A copper-binding protein from Acidobacteriota posed a problem of mixed chemistry: its site set methionines and aromatic rings among charged and polar groups, so a nanobody had to cover greasy surface without stranding a charge away from water. Every structure and binding effect described here was computed, not measured.

Target sequence: MKRRSFVTAALAAVCTACAKKGENRFDYGEAKKKYELKGVVVNLKPEDRVVVVKHEKIGDWMEAMTMEFPVPSAEEFGKLKPGAAIRATVNVNDMFFWLTGITVE

Starting nanobody: QLQLVESGGGLVQAGGSLRLSCTASGSIGNVGWFRQGPGKEREFVAVIFSSGGNTYYVDSVKGRFTISRDNAKNTLYLQMNSLKSEDTAVYYCAASPPGDYDDAYWGKGTRVTVSS

The two are predicted to dock like this:
């Protein structure tokens, strides 16, 4: 990281070159669009903090289908179980999307 | 590391069409097109998700642009119809490897100029 010895504007952020892979887990920036998700948890991938959800149509963003969603909050991820009906916010920033505000029903 | 090469940019009159291509060096998951107009920040244009192949477009291009992919060739396309001067930009393709939700790899871009 960091800010530690001097290293390039490149940094980070910057394009540099390639941004460091994996070190920015869940660093999706600010959501540009948000949508409501309603669905049922099909499976969990704890090592990646990813939930598989069979969801209803999500606004104008996604048709009803089964899809994987990253969940940046370990606390919220920990509430999820296969078979649970959930509601959540889908955050979208360019190619990135992630769930927040998860309610298990 | 995934490598992406765009092609198909050029000069076109307003109302015209162009088709952009992007070839990836390996398998791709979610993949999309972005653009950066003169003096502007890079903006999202369209994405095709690996899950079910669903697509999503920024409002300003809906009905005019169509994103598609050919997985056998690791190639992404953007068909741009009814082009307007505000579509003038460098167009970038970006992709993530399958199952990767945290990283995106970018091409170097292809320039599209729409003359009025």
């Amino acid at each position: 990281m960091k800010r530690r010895s001097f290293v390039t504007a490149a940094l980070a952020a910057v394009c540099t070159a390639c941004a460091k892979k994996g070190e920015n887990r869940f660093d999706y920036g600010e959501a540009k669009k948000k949508y409501e998700l309603k669905g049922v948890v099909v499976n969990l991938k704890p090592e990646d903090r990813v939930v598989v959800v069979k969801h209803e149509k999500i606004g104008d963003w996604m048709e009803a289908m089964t899809m994987e969603f990253p969940v940046p909050s370990a606390e919220e991820f920990g509430k999820l179980k296969p078979g649970a009906a959930i509601r959540a916010t889908v955050n979208v920033n360019d190619m990135f999307f992630w769930l927040t505000g998860i309610t298990v029903e | 590391q995934l490598q992406l090469v765009e092609s198909g940019g050029g000069l076109v009159q307003a109302g015209g069409s162009l088709r952009l291509s992007c070839t990836a060096s390996g398998s791709i998951g979610n993949v999309g097109w972005f653009r950066q107009g003169p003096g502007k920040e890079r903006e999202f244009v369209a994405v095709i998700f690996s899950s079910g192949g669903n697509t999503y477009y920024v409002d300003s291009v809906k009905g005019r642009f169509t994103i598609s992919r050919d997985n056998a060739k690791n190639t992404l396309y953007l068909q741009m119809n009814s082009l307007k001067s505000e579509d003038t930009a460098v167009y970038y393709c970006a992709a993530s490897p399958p199952g990767d939700y945290d990283d995106a790899y970018w091409g170097k871009g292809t320039r599209v100029t729409v003359s009025s």

Residues were numbered sequentially along each chain, not by an antibody scheme. Each step made replacements in the reference, the best binder up to that point, and was compared with it.

Step 1 changed binder Asn30 to Phe and Phe49 to Tyr. Asn30 had grazed target Met95 and Phe97, while Phe49 lay against target Trp61, Met62, Met67 and Phe97. Predicted affinity fell. No reliable pose emerged, and neither replacement could be blamed separately.

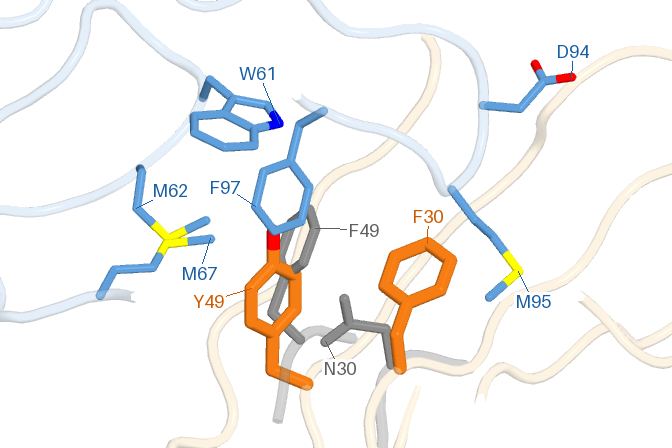
Asn30 to Phe and Phe49 to Tyr, overlaid on the reference pose near target Trp61 and Met95, with old side chains gray, new ones orange and target residues blue. In every panel, a dashed line is a polar contact in that particular model; the text counts only contacts that most of the models share.

Step 2 changed Asp103 to Trp, at a position skirting target Lys20, Lys21, Gly22 and Phe96. This was predicted to impair binding and left the pose uncertain. A small acid may have suited the lysine-bearing loop better than a bulky ring.

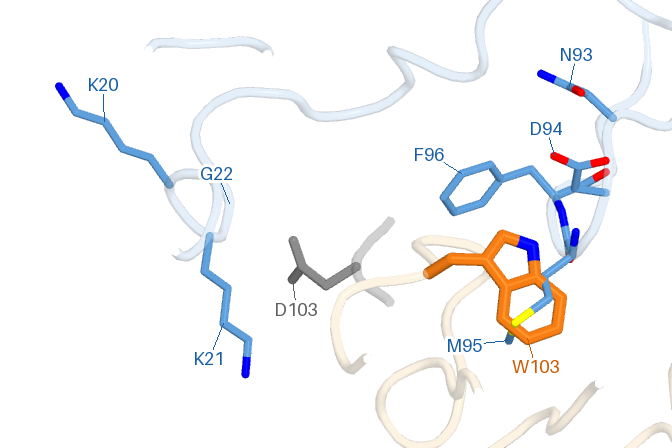
Asp103 to Trp, overlaid on the reference pose near target Lys20, Lys21 and Phe96.

Step 3 combined Ser51 to Asn with Asn54 to Ser, where the old residues rested on target Met67 and Met62, respectively. Predicted affinity rose, and the pair entered the reference. Ser54 kept Met62, while Asn51 only brushed Met62, Met65 and Met67, so the contacts did not explain the gain.

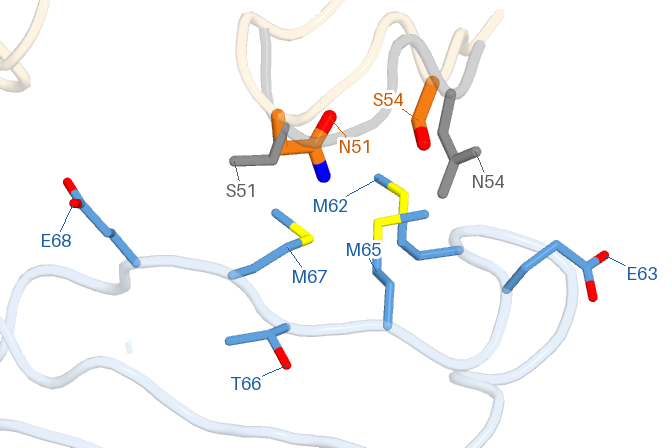
Ser51 to Asn and Asn54 to Ser beside target Met62, Met65 and Met67.

In step 4, Phe49 to Leu replaced the ring lying against target Trp61, Met62 and Phe97. It was predicted to improve binding and was carried forward. Leu49 retained only Phe97, but the pose shifted and binder Tyr56 formed hydrogen bonds to the backbone of target Asp94 and Met95, perhaps outweighing the lost packing.

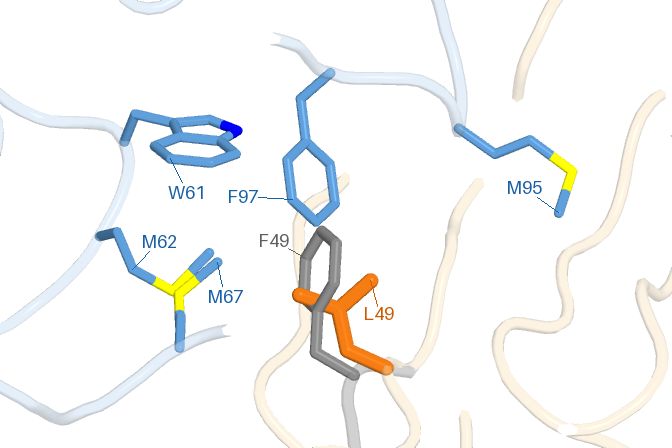
Phe49 to Leu among target Trp61, Met62 and Phe97.

Step 5 changed Ser96 to Arg and Asp103 to Tyr. The serine had no lasting partner, and the aspartate grazed target Arg4. Predicted affinity fell. Arg96 lay against target Met95 and Phe96, Tyr103 brushed Phe96, and binder Val47 and Tyr56 lost contacts with Met95. A charge on that nonpolar patch may have been costly, though it was not tested alone.

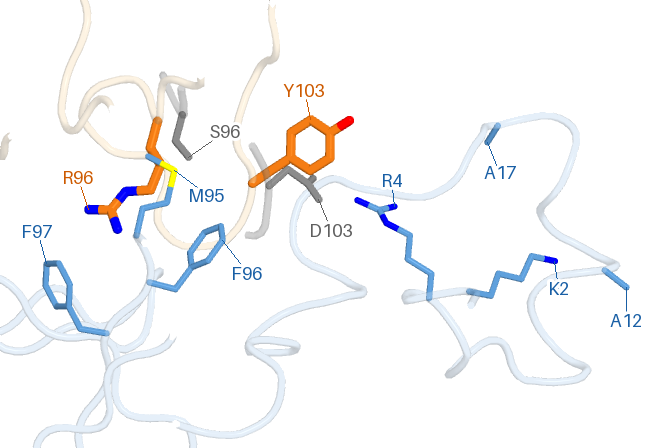
Ser96 to Arg and Asp103 to Tyr near target Arg4, Met95 and Phe96.

Step 6 paired Tyr101 to Leu with Asp103 to Glu. Tyr101 had contacted target Phe26, Val50, Glu68 and Pro70 and hydrogen-bonded to Glu68 and, through its backbone, Tyr28; Asp103 had grazed Arg4. Predicted affinity fell sharply, with no dependable pose. Losing the well-connected ring was a plausible but unisolated cause.

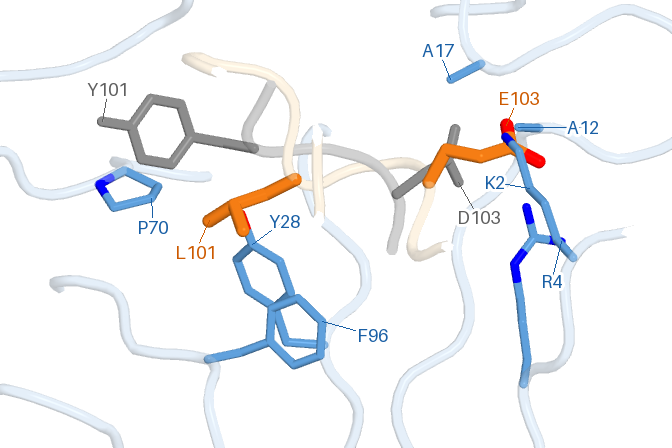
Tyr101 to Leu and Asp103 to Glu, overlaid on the reference pose near target Arg4, Tyr28 and Pro70.

Step 7 changed Asn30 to Tyr and Ala94 to Phe. Both old residues lightly touched target Met95, and Asn30 also reached Phe97. The pair was predicted to impair binding severely, and the binder could not be placed reliably. There may have been too little room for two added rings.

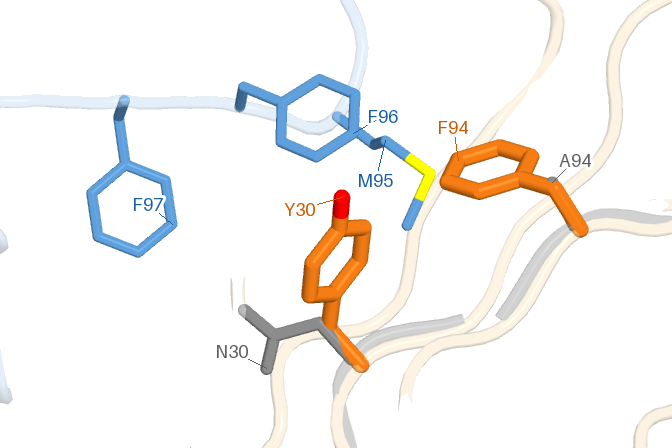
Asn30 to Tyr and Ala94 to Phe, overlaid on the reference pose near target Met95 and Phe97.

In step 8, Ala104 to Leu enlarged a side chain that had just reached target Lys2 and Phe96. Predicted affinity rose greatly, making this the reference. Leu104 settled against target Met95 and Phe96, probably burying nonpolar surface that a methyl group could not cover.

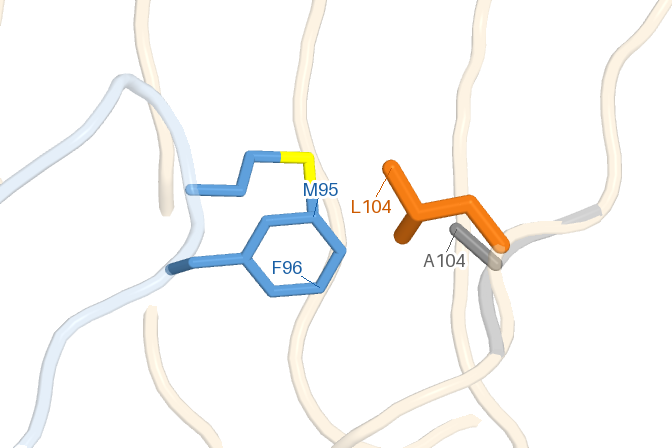
Ala104 to Leu beside target Met95 and Phe96.

Step 9 changed Leu49 to Met and Asn51 to Leu. Leu49 had rested on target Phe97, and Asn51 had skimmed Met65, Thr66 and Met67. Predicted affinity fell steeply. Met49 reached target Trp61, Met62, Met67 and Phe97, and Leu51 met Met67, but binder Tyr56 lost Val92 and Asp94. The added hydrophobic contact apparently did not compensate.

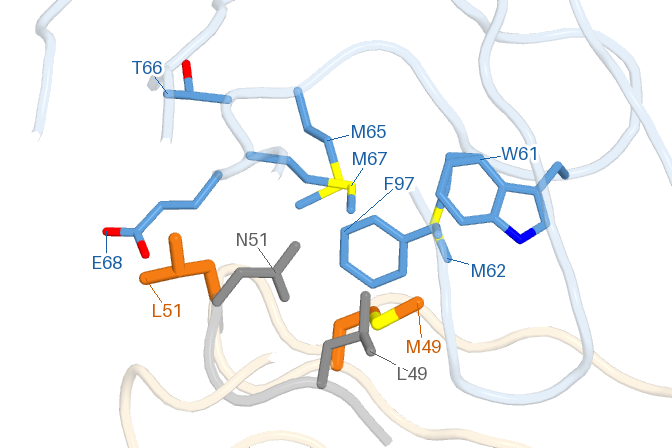
Leu49 to Met and Asn51 to Leu near target Trp61, Met67 and Phe97.

Step 10 tried Asn51 to Ser alone, beside the same stretch of target from Met65 to Met67. The replacement was predicted to impair binding. Ser51 brushed target Met65 and Glu68. This supported a role for asparagine in step 3, although such faint contacts offered no clear reason.

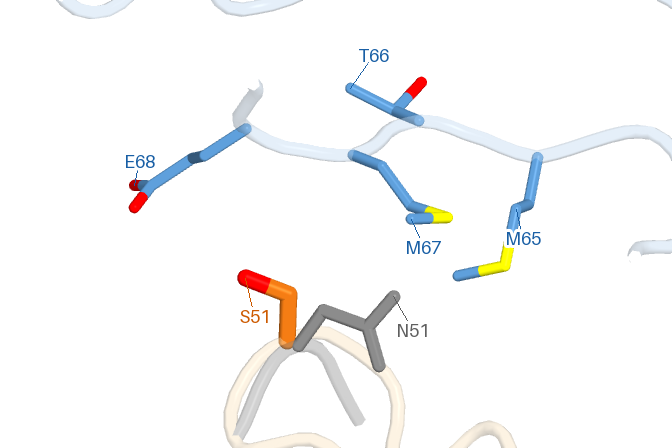
Asn51 to Ser beside target Met65, Met67 and Glu68.

Step 11 changed Ser54 to Val, where serine sat against target Met62 and Met65. A large fall in predicted affinity followed, with no trustworthy pose. Since the bigger asparagine had been accommodated, branching or lost polarity seemed a likelier cause than size.

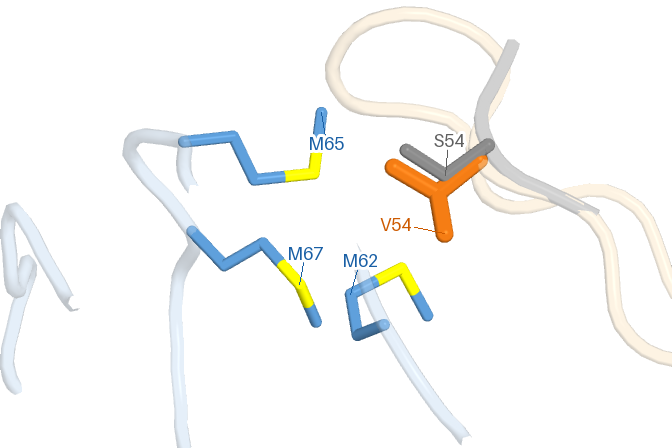
Ser54 to Val, overlaid on the reference pose near target Met62 and Met65.

Step 12 combined Tyr101 to Phe with Asp102 to Thr. The tyrosine had hydrogen-bonded to target Glu68, and the aspartate to target Tyr28 and the Phe26 backbone. Predicted affinity fell. Phe101 kept the ring's packing and Thr102 lay against Arg25 and Phe26, but those hydrogen bonds were gone, which probably accounted for the loss.

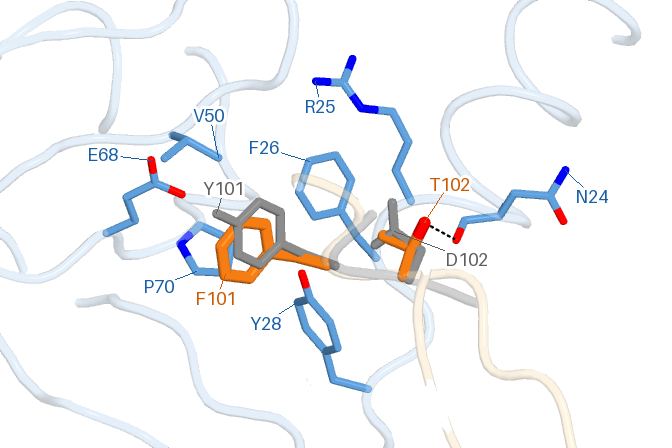
Tyr101 to Phe and Asp102 to Thr near target Phe26, Tyr28 and Glu68.

In step 13, Val31 to Ala trimmed a residue at the fringe of target Met95. Predicted affinity was essentially unchanged, and the reference kept valine. Alanine touched Met95 just as lightly, suggesting that the extra methyl groups mattered little.

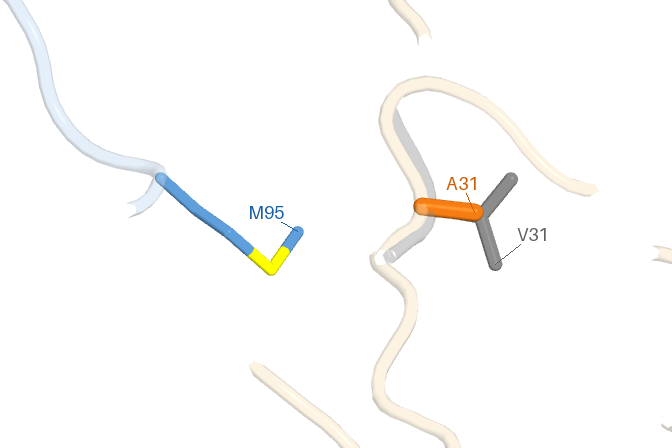
Val31 to Ala beside target Met95.

Step 14 joined Val31 to Ala with Leu49 to Phe, where valine grazed target Met95 and leucine rested on Phe97. The pair was predicted to improve binding, and both were kept. Ala31 still grazed Met95, while Phe49 spanned target Trp61, Met62, Met67 and Phe97. The pose shifted, bringing binder Asn51 onto Met65 and Tyr101 onto Phe97 as Tyr56 left Val92 and Asp94. Step 13 pointed to the ring as the source of the gain, yet step 4 had favored leucine, so the preference probably depended on context, which now included Leu104 and Ala31.

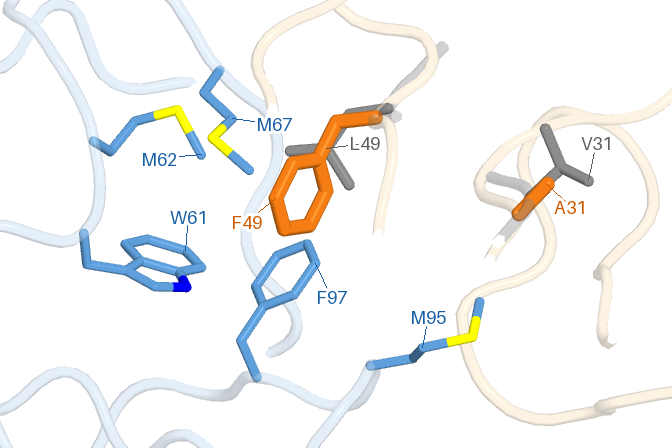
Val31 to Ala and Leu49 to Phe near target Trp61, Met95 and Phe97.

Step 15 changed Asp103 to Phe, where the acid now just reached target Asn24. Predicted affinity fell sharply, and no pose was convincing. So slight a contact could not explain this; the aspartate may have contributed through charge or loop shape.

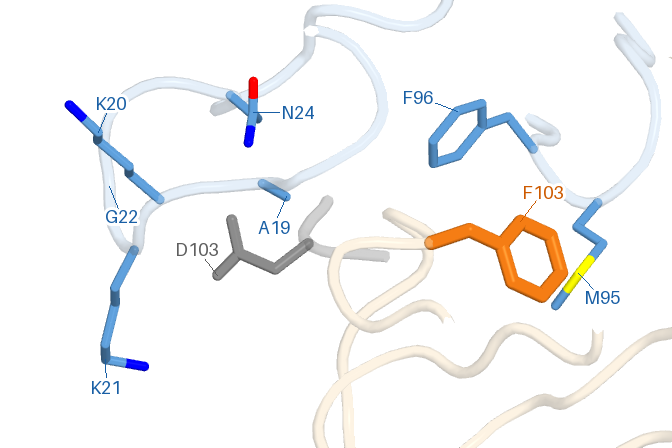
Asp103 to Phe, overlaid on the reference pose near target Lys20, Lys21 and Asn24.

Step 16 changed Tyr56 to Leu and Leu104 to Trp. Tyr56 had hydrogen-bonded to target Lys33 and leaned on Trp61, while Leu104 covered Met95 and Phe96. Together they were predicted to impair binding. Both positions kept their neighbors, but the hydrogen bond vanished, the pose moved, and binder Phe44 and Phe49 lost Met95 and Met67, respectively. Either the missing hydroxyl or the added bulk could have been responsible.

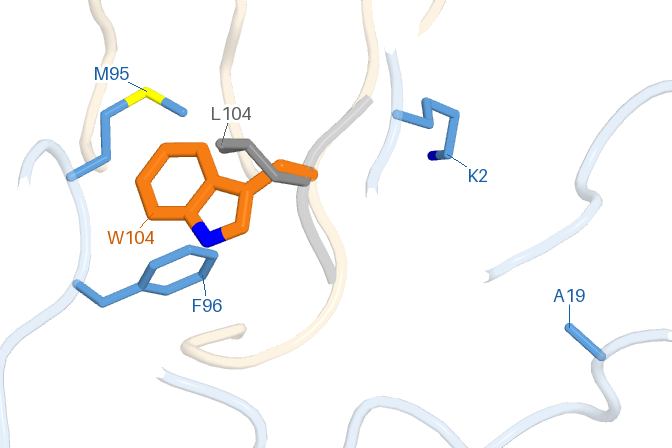
Leu104 to Trp beside target Met95 and Phe96.

Step 17 paired Thr55 to Trp with Asp103 to Met, replacing residues in marginal contact with target Trp61 and Asn24, respectively. Predicted affinity fell heavily. Trp55 still only brushed Trp61, and Met103 found no steady partner, so the pair seemingly added exposed nonpolar surface while giving up a charge.

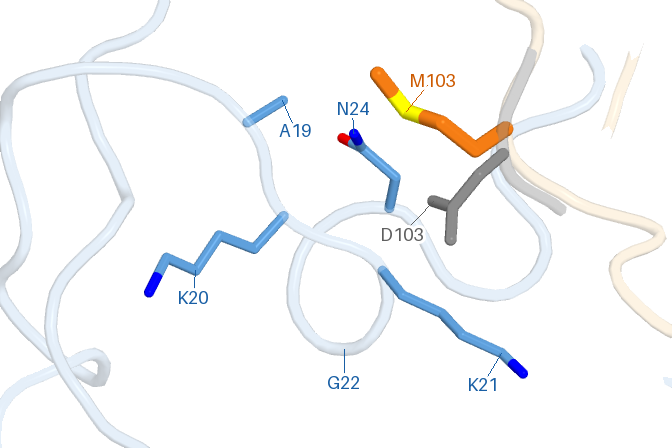
Asp103 to Met near target Lys20, Lys21 and Asn24.

In step 18, Asp100 to Tyr altered a residue with no persistent target contact. It was predicted to impair binding, even though Tyr100 reached target Lys21. The acid may have offered longer-range attraction to this basic region.

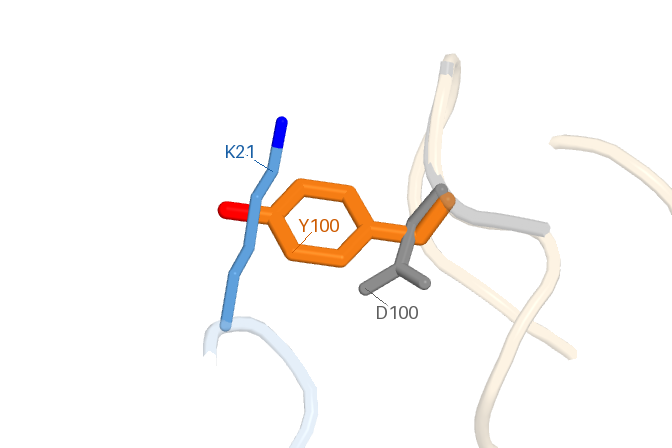
Asp100 to Tyr beside target Lys21.

Step 19 changed Asp102 to Asn and Leu104 to Ser. Asp102 had lain against target Asn24 and Arg25 and hydrogen-bonded to Tyr28 and the Phe26 backbone; Leu104 had covered Met95 and Phe96. Predicted affinity fell far below that of the reference, leaving the pose unresolved. A polar anchor and a hydrophobic one may have been weakened together.

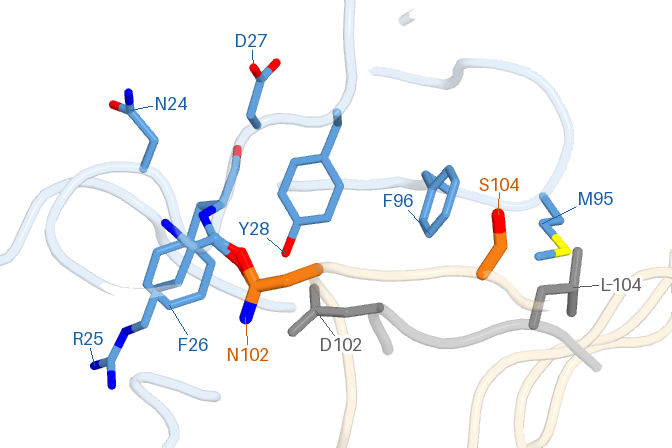
Asp102 to Asn and Leu104 to Ser, overlaid on the reference pose near target Arg25, Tyr28 and Phe96.

The best design was the reference from step 14, with a predicted affinity far above that of the start and a confidently modelled interface. It carried Val31 to Ala, Ser51 to Asn, Asn54 to Ser and Ala104 to Leu.

Final nanobody: QLQLVESGGGLVQAGGSLRLSCTASGSIGNAGWFRQGPGKEREFVAVIFSNGGSTYYVDSVKGRFTISRDNAKNTLYLQMNSLKSEDTAVYYCAASPPGDYDDLYWGKGTRVTVSS

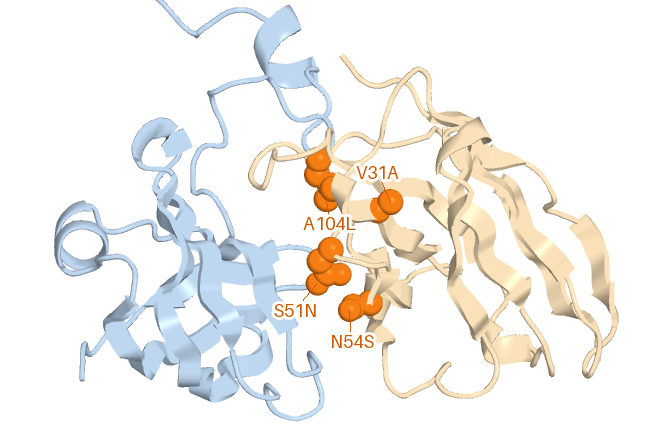
The whole final complex, with the target pale blue, the binder pale orange and side chains that differ from the start as orange spheres.

The predictions favored a binder that covered the target's methionines and aromatic rings with well-fitted nonpolar side chains. Leucine at 104, against target Met95 and Phe96, gave the clearest single gain, while binder Phe34, Phe44 and Val47 also surrounded Met95. Phenylalanine at 49 spanned target Trp61, Met62, Met67 and Phe97, although leucine was preferred in an earlier background.

Around that core, they favored polar groups: tyrosine at 101 for target Glu68, aspartate at 102 for Tyr28 and the Phe26 backbone, and tyrosine at 56 for Lys33, though these three were only ever replaced in pairs. Binder Lys62 formed a salt bridge with target Asp60, and Asn51 and Ser54 suited the edge of the methionine patch. The changes to avoid were valine at 54, aromatic residues in place of the acids at 100 and 103 and, on evidence from pairs alone, rings at 30, 55 or 94.